# Reshaping a nanobody against GTP cyclohydrolase 1

Our target is GTP cyclohydrolase 1 from Pseudomonas, the enzyme that catalyses the first step of folate synthesis. The site we are looking at is a largely helical surface with adjoining loops, where acidic and basic side chains mingle with a few aromatic rings.

Here is the target sequence: MQNDKERSHAKARQGVIDILEYLGEDTNRQGLHETPERFLKSMVAQTVGYSQDPYRVLEKFFEEVAGYKNLIMLQNIHFESMCEHHLAPIVGNATVGYIPNGRVVGLSKLARVVDIFAKRLQIQERLTSEIGLALDEVLRPKGVGVIIRAKHNCLCTRGAYKPNANMTTTYFSGVLDSDAIKRGEFYTAAALPWGNGVHHSQ

And here is our starting nanobody: EVQLVESGGGLVQAGGSLGLSCSASGLIFSTNTFGWYRQAPGKQREFVARILIDGNTDYADTVKGRFTISRDNAKNTVYLQMNSLKPEDTAVYYCSSRDRYSNEYWGQGTLVTVSS

Here is the predicted structure of the unmutated complex.
Amino acid sequence: MQNDKERSHAKARQGVIDILEYLGEDTNRQGLHETPERFLKSMVAQTVGYSQDPYRVLEKFFEEVAGYKNLIMLQNIHFESMCEHHLAPIVGNATVGYIPNGRVVGLSKLARVVDIFAKRLQIQERLTSEIGLALDEVLRPKGVGVIIRAKHNCLCTRGAYKPNANMTTTYFSGVLDSDAIKRGEFYTAAALPWGNGVHHSQ
Amino acid sequence: EVQLVESGGGLVQAGGSLGLSCSASGLIFSTNTFGWYRQAPGKQREFVARILIDGNTDYADTVKGRFTISRDNAKNTVYLQMNSLKPEDTAVYYCSSRDRYSNEYWGQGTLVTVSS
């Protein structure tokens, strides 16, 4: 019912006010007047992936009779997520690739899938595996590879304060898991700084 | 233990209607998405319908306008209303659930037979 959602929102907003008062702030001062509502709107925006279906996004594939059989990769997919342990930002890039077996999706769909999973409370290991598993389940490719490199704000600005630390997580399936040469080619392609052609002079 | 139990399958004439139910237990119903899939003999399992936490729905092109998925959080039950049934809708229909950590659960299926 509409009243239940409004009641839940009011309780959440009071919770933010209570946190601010616990910290010793005057929640009536002008600078904090809109803060509880702004915070809630920000949290909702950062977690919209809970109401989105990444599997349906991938189900809009094209079937390719005698089609492309080599690695398809989209690299440098920027994402912002939220660590479930501290509600702190995880900011990084994903590289997502697969070797098709008759089903191919548009590149924007790969980026959308990364964003859907990232816009949830997350741990980086789960984010990485969720993306890979979704591609495997829907596209049934010969193999999937996912590489995520991200900075965790809790390491950079709180607690341990390690501003240069990066966390790398990977997912590999099929031929990209079982064939070390193909996995090496995946890593090599993922390391290219730009798209094709720009970096051959190095 | 998560359990999904489908019911409501049976024999129906082409053009008819049939309602399927899926009772869920062992999970937090309000935080799961649910779906229906079907598998005809000798064919791969295919997507039919999905309902998200917020009630948004999605359908396979082959069933749009004829099938309606719904959920009742108070009864922990998901429904599939199937209208204007065709012989090609004959299949075992499976209920599925996905939690917010992407774990997937399946029922054992219920047979729907559409005769011409």

We number each chain sequentially, without an antibody numbering scheme. Every structure and verdict here comes from computational prediction, with no affinity measured.

At the outset, the nanobody's CDR2 loop meets the target's Gln52, Asp53, Arg56 and Glu59. Its CDR3 reaches Tyr50, Tyr55, Arg126, Glu130 and Glu137, while its framework touches Arg56 and Arg140. We compare each candidate with the best design so far, which we call the reference. Replacements are always in the binder.

## 1. L52G+I53R+D58W

Taken as a set, L52G+I53R+D58W appears to disfavor binding in the model. In the reference CDR2, Leu52 rests against the target's Gln52 and Asp53, Ile53 grazes its Tyr50, and Asp58 forms a salt bridge with its Arg56. Glycine removes a packing side chain, while the other replacements add bulk. The candidate cannot be placed reliably, so we cannot single out a cause.

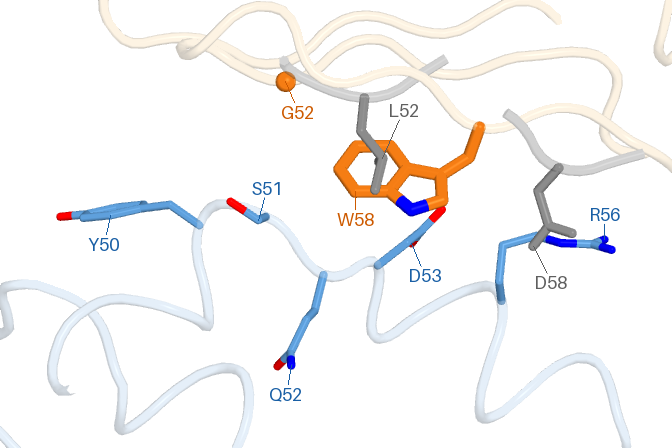
D58W and L52G near the target's Gln52, Asp53 and Arg56, with old side chains gray, new ones orange and target residues blue. Here and below, any dashes link polar atoms that lie close in one sampled model; the text goes by what most predictions agree on, which may be fewer bonds.

## 2. R50V+D58N+Y101F+S102Q

The R50V+D58N+Y101F+S102Q variant is one to drop, with weaker predicted binding and an uncertain position on the target. Valine cannot reproduce Arg50's salt bridges to the target's Asp53 and Glu59, and Asn58 lacks the charge that paired with Arg56. In CDR3, the binder's Tyr101 normally leans on Arg126, and Ser102 hydrogen-bonds to Glu130. The lost charge pairs are plausible suspects, but nothing isolates them.

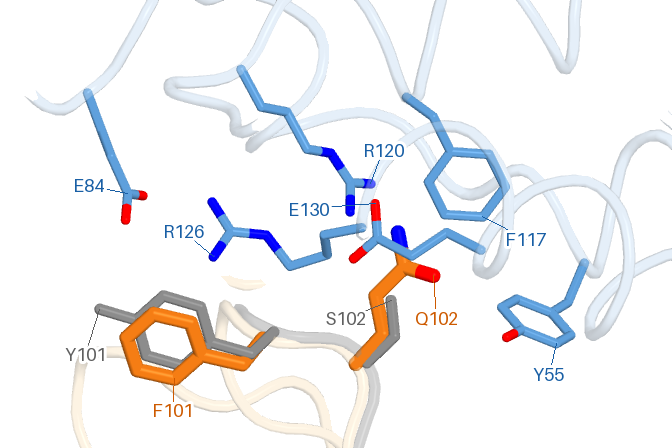
S102Q and Y101F, overlaid on the reference pose, near the target's Arg126 and Glu130.

## 3. S102R

If S102R is made, the binder is predicted to bind worse. You might expect arginine to pair well with the target's Glu130, yet no dependable binding arrangement emerges. The original serine both hydrogen-bonds to that glutamate and sits snugly against it, so I infer that a small polar group fits where a long charged one does not.

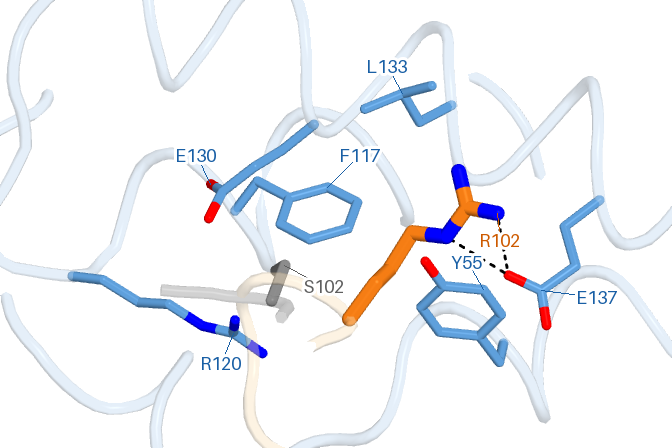
S102R among the target's Phe117, Arg120 and Glu130.

## 4. D54S+Y59L+Y101L+S102Q

Swapped into the reference, D54S+Y59L+Y101L+S102Q impairs predicted binding and leaves the docking uncertain. The binder's Asp54 only brushes the target's Ser51, and Tyr59 bonds to Arg56 through its backbone, which leucine could also supply. Suspicion therefore leans toward CDR3, where the ring against Arg126 goes and the serine beside Glu130 gives way to something larger.

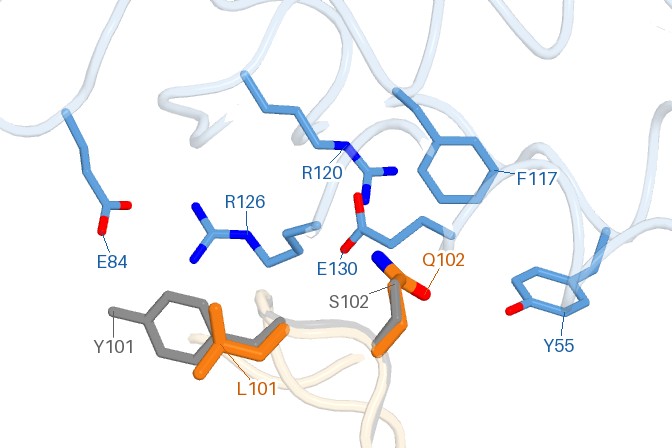
S102Q and Y101L, superimposed on the reference pose, with the target's Arg126 and Glu130.

## 5. D54Q+Y59D+Y101K+S102F

Here we examine D54Q+Y59D+Y101K+S102F. Predicted binding is diminished, and the model settles on no clear complex. These are the same positions with different chemistry. Lys101 would bring positive charge toward the target's Arg126, and Phe102 has no hydroxyl for Glu130. Either could hurt, though we cannot exclude the CDR2 replacements.

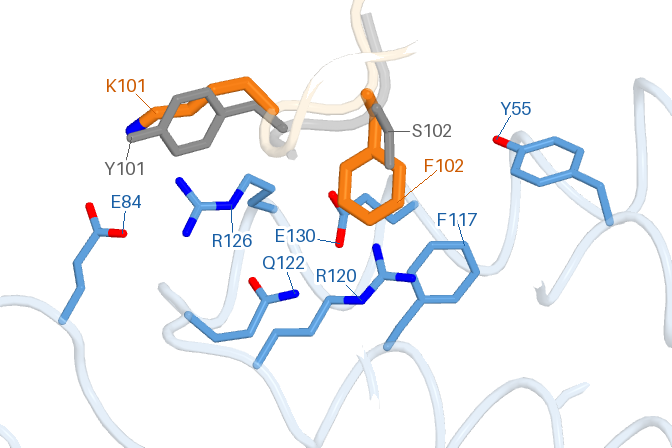
S102F and Y101K, placed on the reference pose, near the target's Phe117, Arg126 and Glu130.

## 6. D58W+R98F+S102R

Taken together, D58W+R98F+S102R appears to weaken predicted binding. In the reference CDR3, Arg98 lies against the target's Tyr55, hydrogen-bonds to it and makes a salt bridge with Glu137. Phenylalanine could offer only the packing. But Asp58's salt bridge also goes, and S102R is already unfavorable alone, so with no trustworthy geometry we cannot divide the blame.

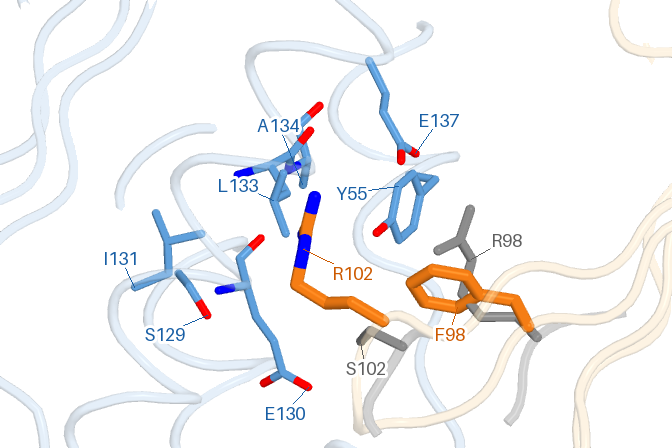
S102R and R98F, overlaid on the reference pose, beside the target's Tyr55, Glu130 and Glu137.

## 7. D58K+Y59F+Y101N+E104N

The D58K+Y59F+Y101N+E104N variant is another to set aside: it is expected to bind worse, and its placement is unresolved. Asn104 would remove an awkward pairing of like charges, the binder's Glu104 near the target's Glu137. However, Lys58 would create another beside Arg56, and Asn101 offers Arg126 less surface than tyrosine. Any benefit may be masked.

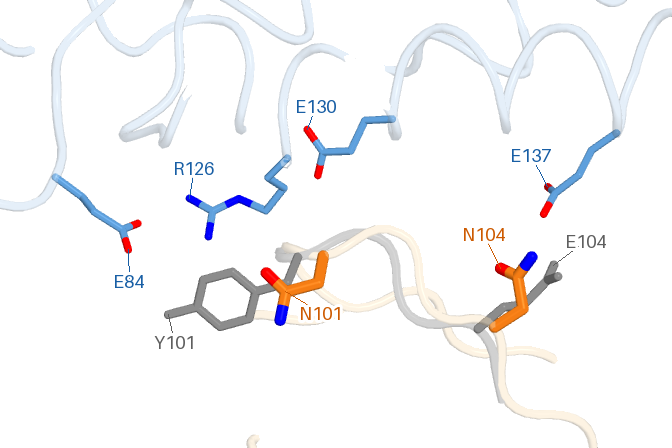
Y101N and E104N, mapped onto the reference pose, near the target's Arg126 and Glu137.

## 8. D58Y

If D58Y is made, the binder is predicted to bind far better, and this becomes our reference. Notice that we give up a salt bridge. Tyr58 still lies against the target's Arg56, while the framework's Phe47 loses its contact with that residue.

An aromatic face can make a favorable partner for arginine, whereas an exposed salt bridge competes with water. That may explain the gain. The bulkier tryptophan has appeared only alongside other replacements, so we cannot say that any ring would do.

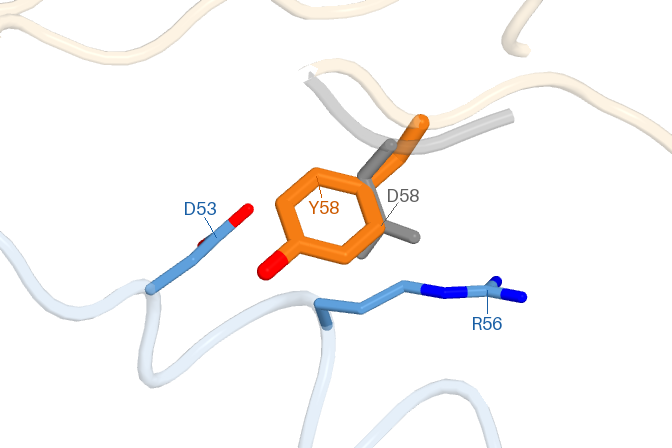
D58Y beside the target's Asp53 and Arg56.

## 9. I28N+Y101Q+E104L

Introduced into the reference, I28N+Y101Q+E104L boosts predicted binding, and we carry all three forward. Position 28, in CDR1, makes no lasting target contact either way, and Gln101 leans on the target's Arg126 as tyrosine did. Leu104 just skims Glu137, without the former like-charge pairing. The framework's Gln44 also gains packing against Arg140. Relief of repulsion is an attractive explanation, but E104L is not tested alone.

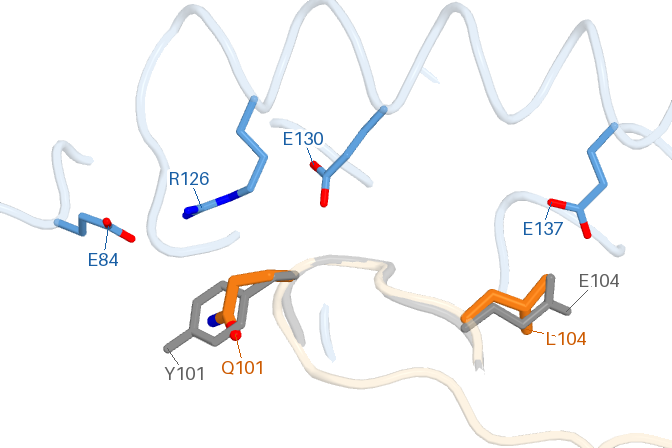
Y101Q and E104L with the target's Arg126 and Glu137.

## 10. I53Y+R98I+S102R

Now we examine I53Y+R98I+S102R. Predicted binding is greatly diminished, with no convincing placement. Tyrosine adds bulk at position 53, which only grazes the target's Tyr50. More suspiciously, Ile98 cannot supply arginine's polar links to Tyr55 and Glu137, and Arg102 again displaces the serine at Glu130. Losing both CDR3 anchors probably matters most.

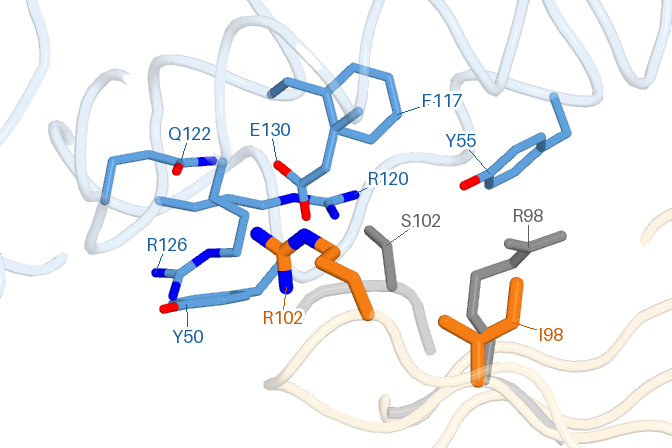
S102R and R98I, superimposed on the reference pose, near the target's Tyr55 and Glu130.

## 11. N28I+N32S+Q101Y+L104V

As a group, N28I+N32S+Q101Y+L104V appears to disfavor binding strongly in the model. Yet little visibly changes. Neither CDR1 position holds a steady target contact before or after, Tyr101 keeps the contact with the target's Arg126, and the shorter Val104 loses only a glancing touch on Glu137. These contacts do not explain so large a drop.

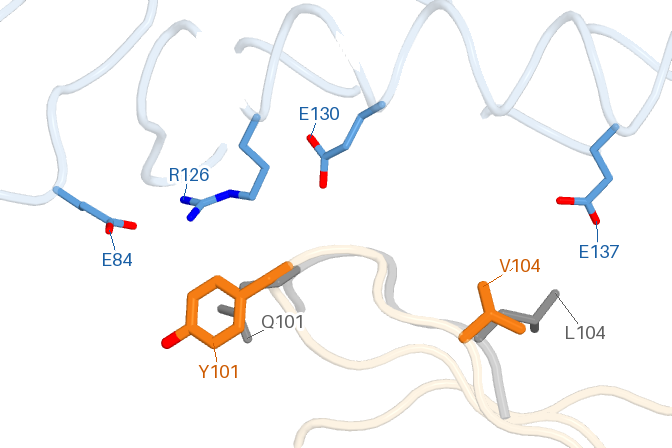
Q101Y and L104V near the target's Arg126 and Glu137.

## 12. F34H+I53A+D54N+N56D

The F34H+I53A+D54N+N56D variant is a keeper, with better predicted binding, and it becomes the reference. Position 34 stays out of steady contact. In CDR2, Ala53 and Asp56 give up faint contacts with the target's Tyr50 and Ser51 respectively, while Asn54 still brushes Ser51. No new interaction at these positions accounts for the gain. Loop shape might, but that is conjecture.

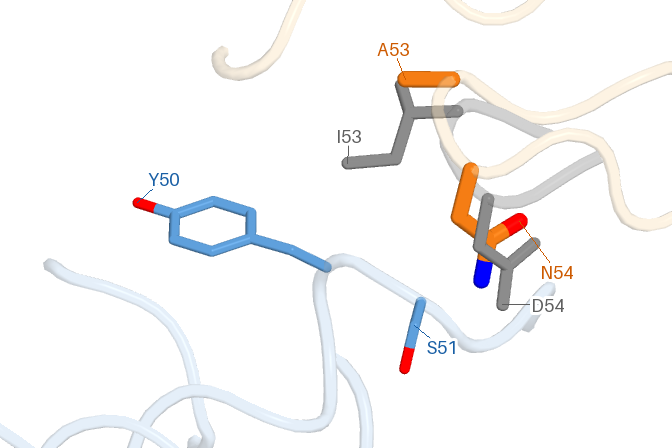
D54N and I53A beside the target's Tyr50 and Ser51.

## 13. Q101Y

If Q101Y is made, the binder is expected to bind about equally well, so we keep glutamine. Both side chains rest against the target's Arg126, and the ring seems to add nothing. This also suggests that position 101 drives neither the gain in candidate 9 nor the loss in candidate 11, although the surrounding sequence has since changed.

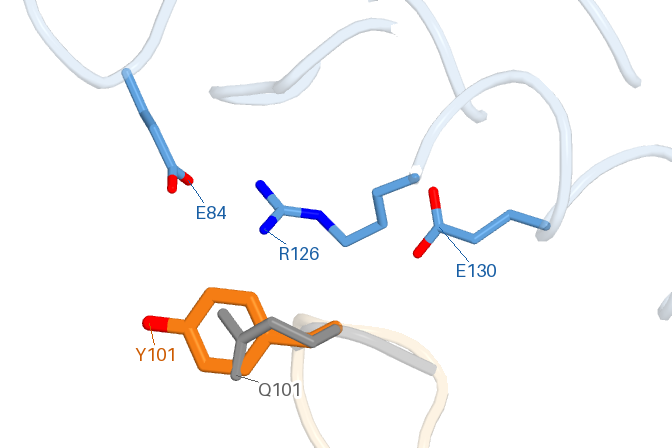
Q101Y with the target's Glu84, Arg126 and Glu130.

## 14. R98V

Swapped into the reference, R98V severely impairs predicted binding, and the model can no longer place the binder with confidence. Valine is short and nonpolar, so it can provide neither the hydrogen bond to the target's Tyr55 nor the salt bridge to Glu137. This time the replacement stands alone, giving direct evidence that the modelled interface depends on Arg98.

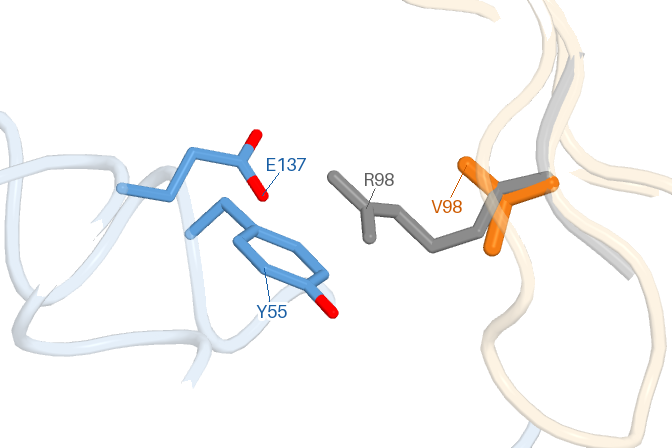
R98V, overlaid on the reference pose, with the target's Tyr55 and Glu137.

## 15. L52F+Y58N+Q101D+L104I

Here we consider L52F+Y58N+Q101D+L104I. Predicted binding is sharply reduced, and the arrangement is uncertain. The reference's Tyr58 now lies against both Asp53 and Arg56 of the target, and asparagine would cover much less. Phe52 may also crowd Gln52 and Asp53. Asp101 could in principle attract Arg126, and Ile104 alters only a marginal contact with Glu137, so I suspect CDR2.

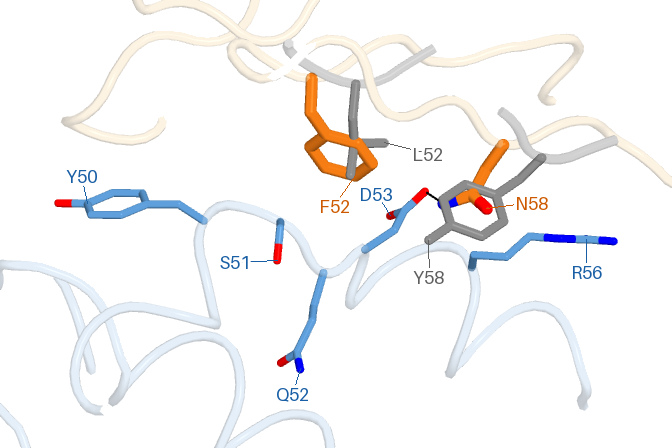
L52F and Y58N near the target's Gln52, Asp53 and Arg56.

## 16. R98K

Taken on its own, R98K appears to disfavor binding heavily in the prediction. Lysine retains the positive charge, along with the hydrogen bond and packing at the target's Tyr55. What disappears is the salt bridge to Glu137. Charge alone seems insufficient: arginine's longer reach and broad guanidinium group probably let it serve both partners at once.

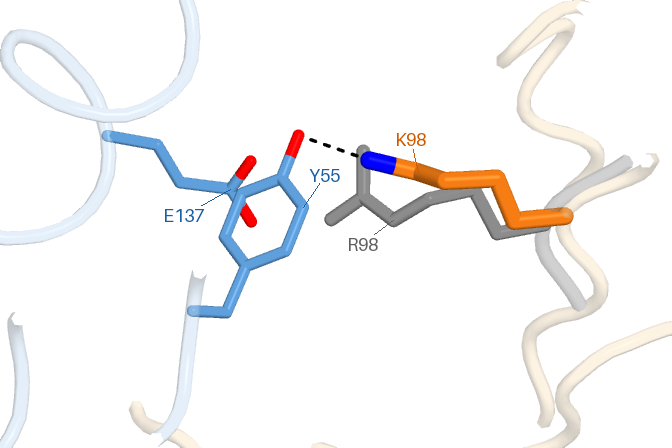
R98K with the target's Tyr55 and Glu137.

## 17. Y58H+R98Y+S102Y

The Y58H+R98Y+S102Y variant is one to discard, with far weaker predicted binding and no reliable docking. His58 offers a smaller ring to the target's Asp53 and Arg56, Tyr98 cannot form the salt bridge to Glu137, and Tyr102 puts bulk where serine meets Glu130. Each disturbs a sensitive position, and we cannot separate their effects.

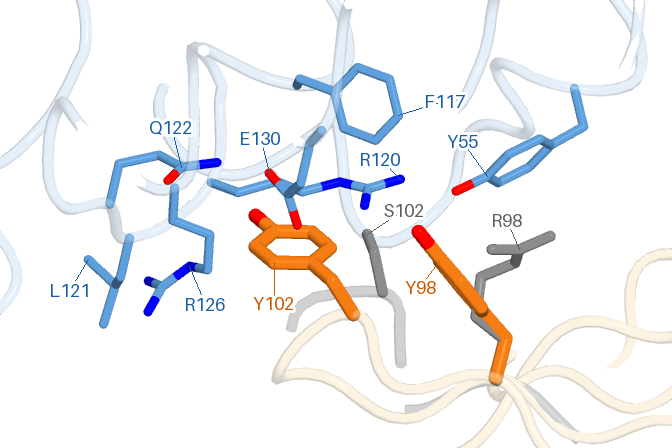
S102Y and R98Y, placed on the reference pose, near the target's Tyr55, Phe117 and Glu130.

## 18. L52F+Y58S+R98K+Q101Y

If L52F+Y58S+R98K+Q101Y is made, the binder is predicted to bind far worse, again without a well-defined complex. Alone, Q101Y is about neutral, while R98K loses the link to the target's Glu137 at great cost. Removing the ring from Asp53 and Arg56, and enlarging position 52 beside Gln52, may compound that loss.

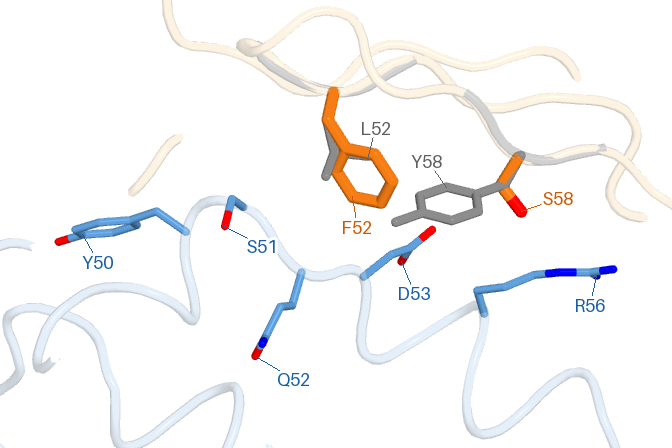
L52F and Y58S, overlaid on the reference pose, beside the target's Gln52, Asp53 and Arg56.

## What this target wants from a binder

Our best design is candidate 12, carrying I28N+F34H+I53A+D54N+N56D+D58Y+Y101Q+E104L. Its interface is modelled with confidence, and its predicted binding is far better than at the start.

Here is its sequence: EVQLVESGGGLVQAGGSLGLSCSASGLNFSTNTHGWYRQAPGKQREFVARILANGDTYYADTVKGRFTISRDNAKNTVYLQMNSLKPEDTAVYYCSSRDRQSNLYWGQGTLVTVSS

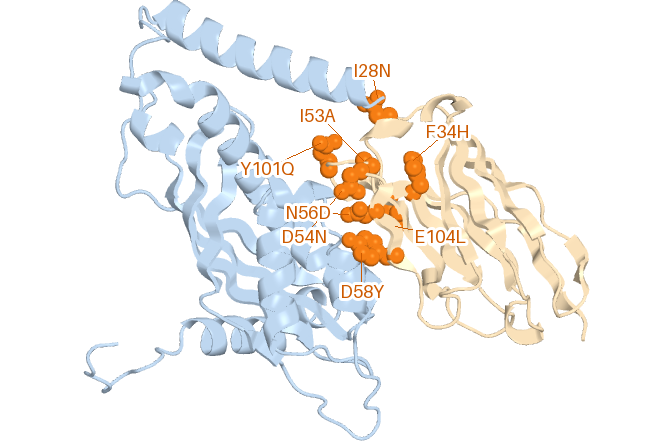
The final complex, with the target pale blue, the binder pale orange and side chains that differ from the start as orange spheres.

The predictions most clearly favor tyrosine at binder position 58, against the target's Asp53 and Arg56, and arginine at 98, spanning Tyr55 and Glu137. They also favor the small, hydrogen-bonding Ser102 beside Glu130. Position 101 accepts glutamine or tyrosine against Arg126. Uncharged leucine at 104 looks preferable to glutamate near Glu137, though that evidence comes from a combined change.

Other contacts persist without being tested individually. The binder's Arg50 pairs with Asp53 and Glu59, Leu52 rests against Gln52 and Asp53, Arg100 meets Tyr50, and Tyr59's backbone bonds to Arg56. From the framework, Gln44 and the backbone of Arg45 hydrogen-bond to Arg140, and Phe47 now touches Glu59. The binder's Lys64 sits near the target's Arg56, a like-charge pairing left unexplored.

Finally, the predictions argue against replacing Arg98, even with lysine, and against enlarging Ser102. They also caution against choosing by charge alone, since on this surface a well-placed ring is predicted to outperform the salt bridge it replaces.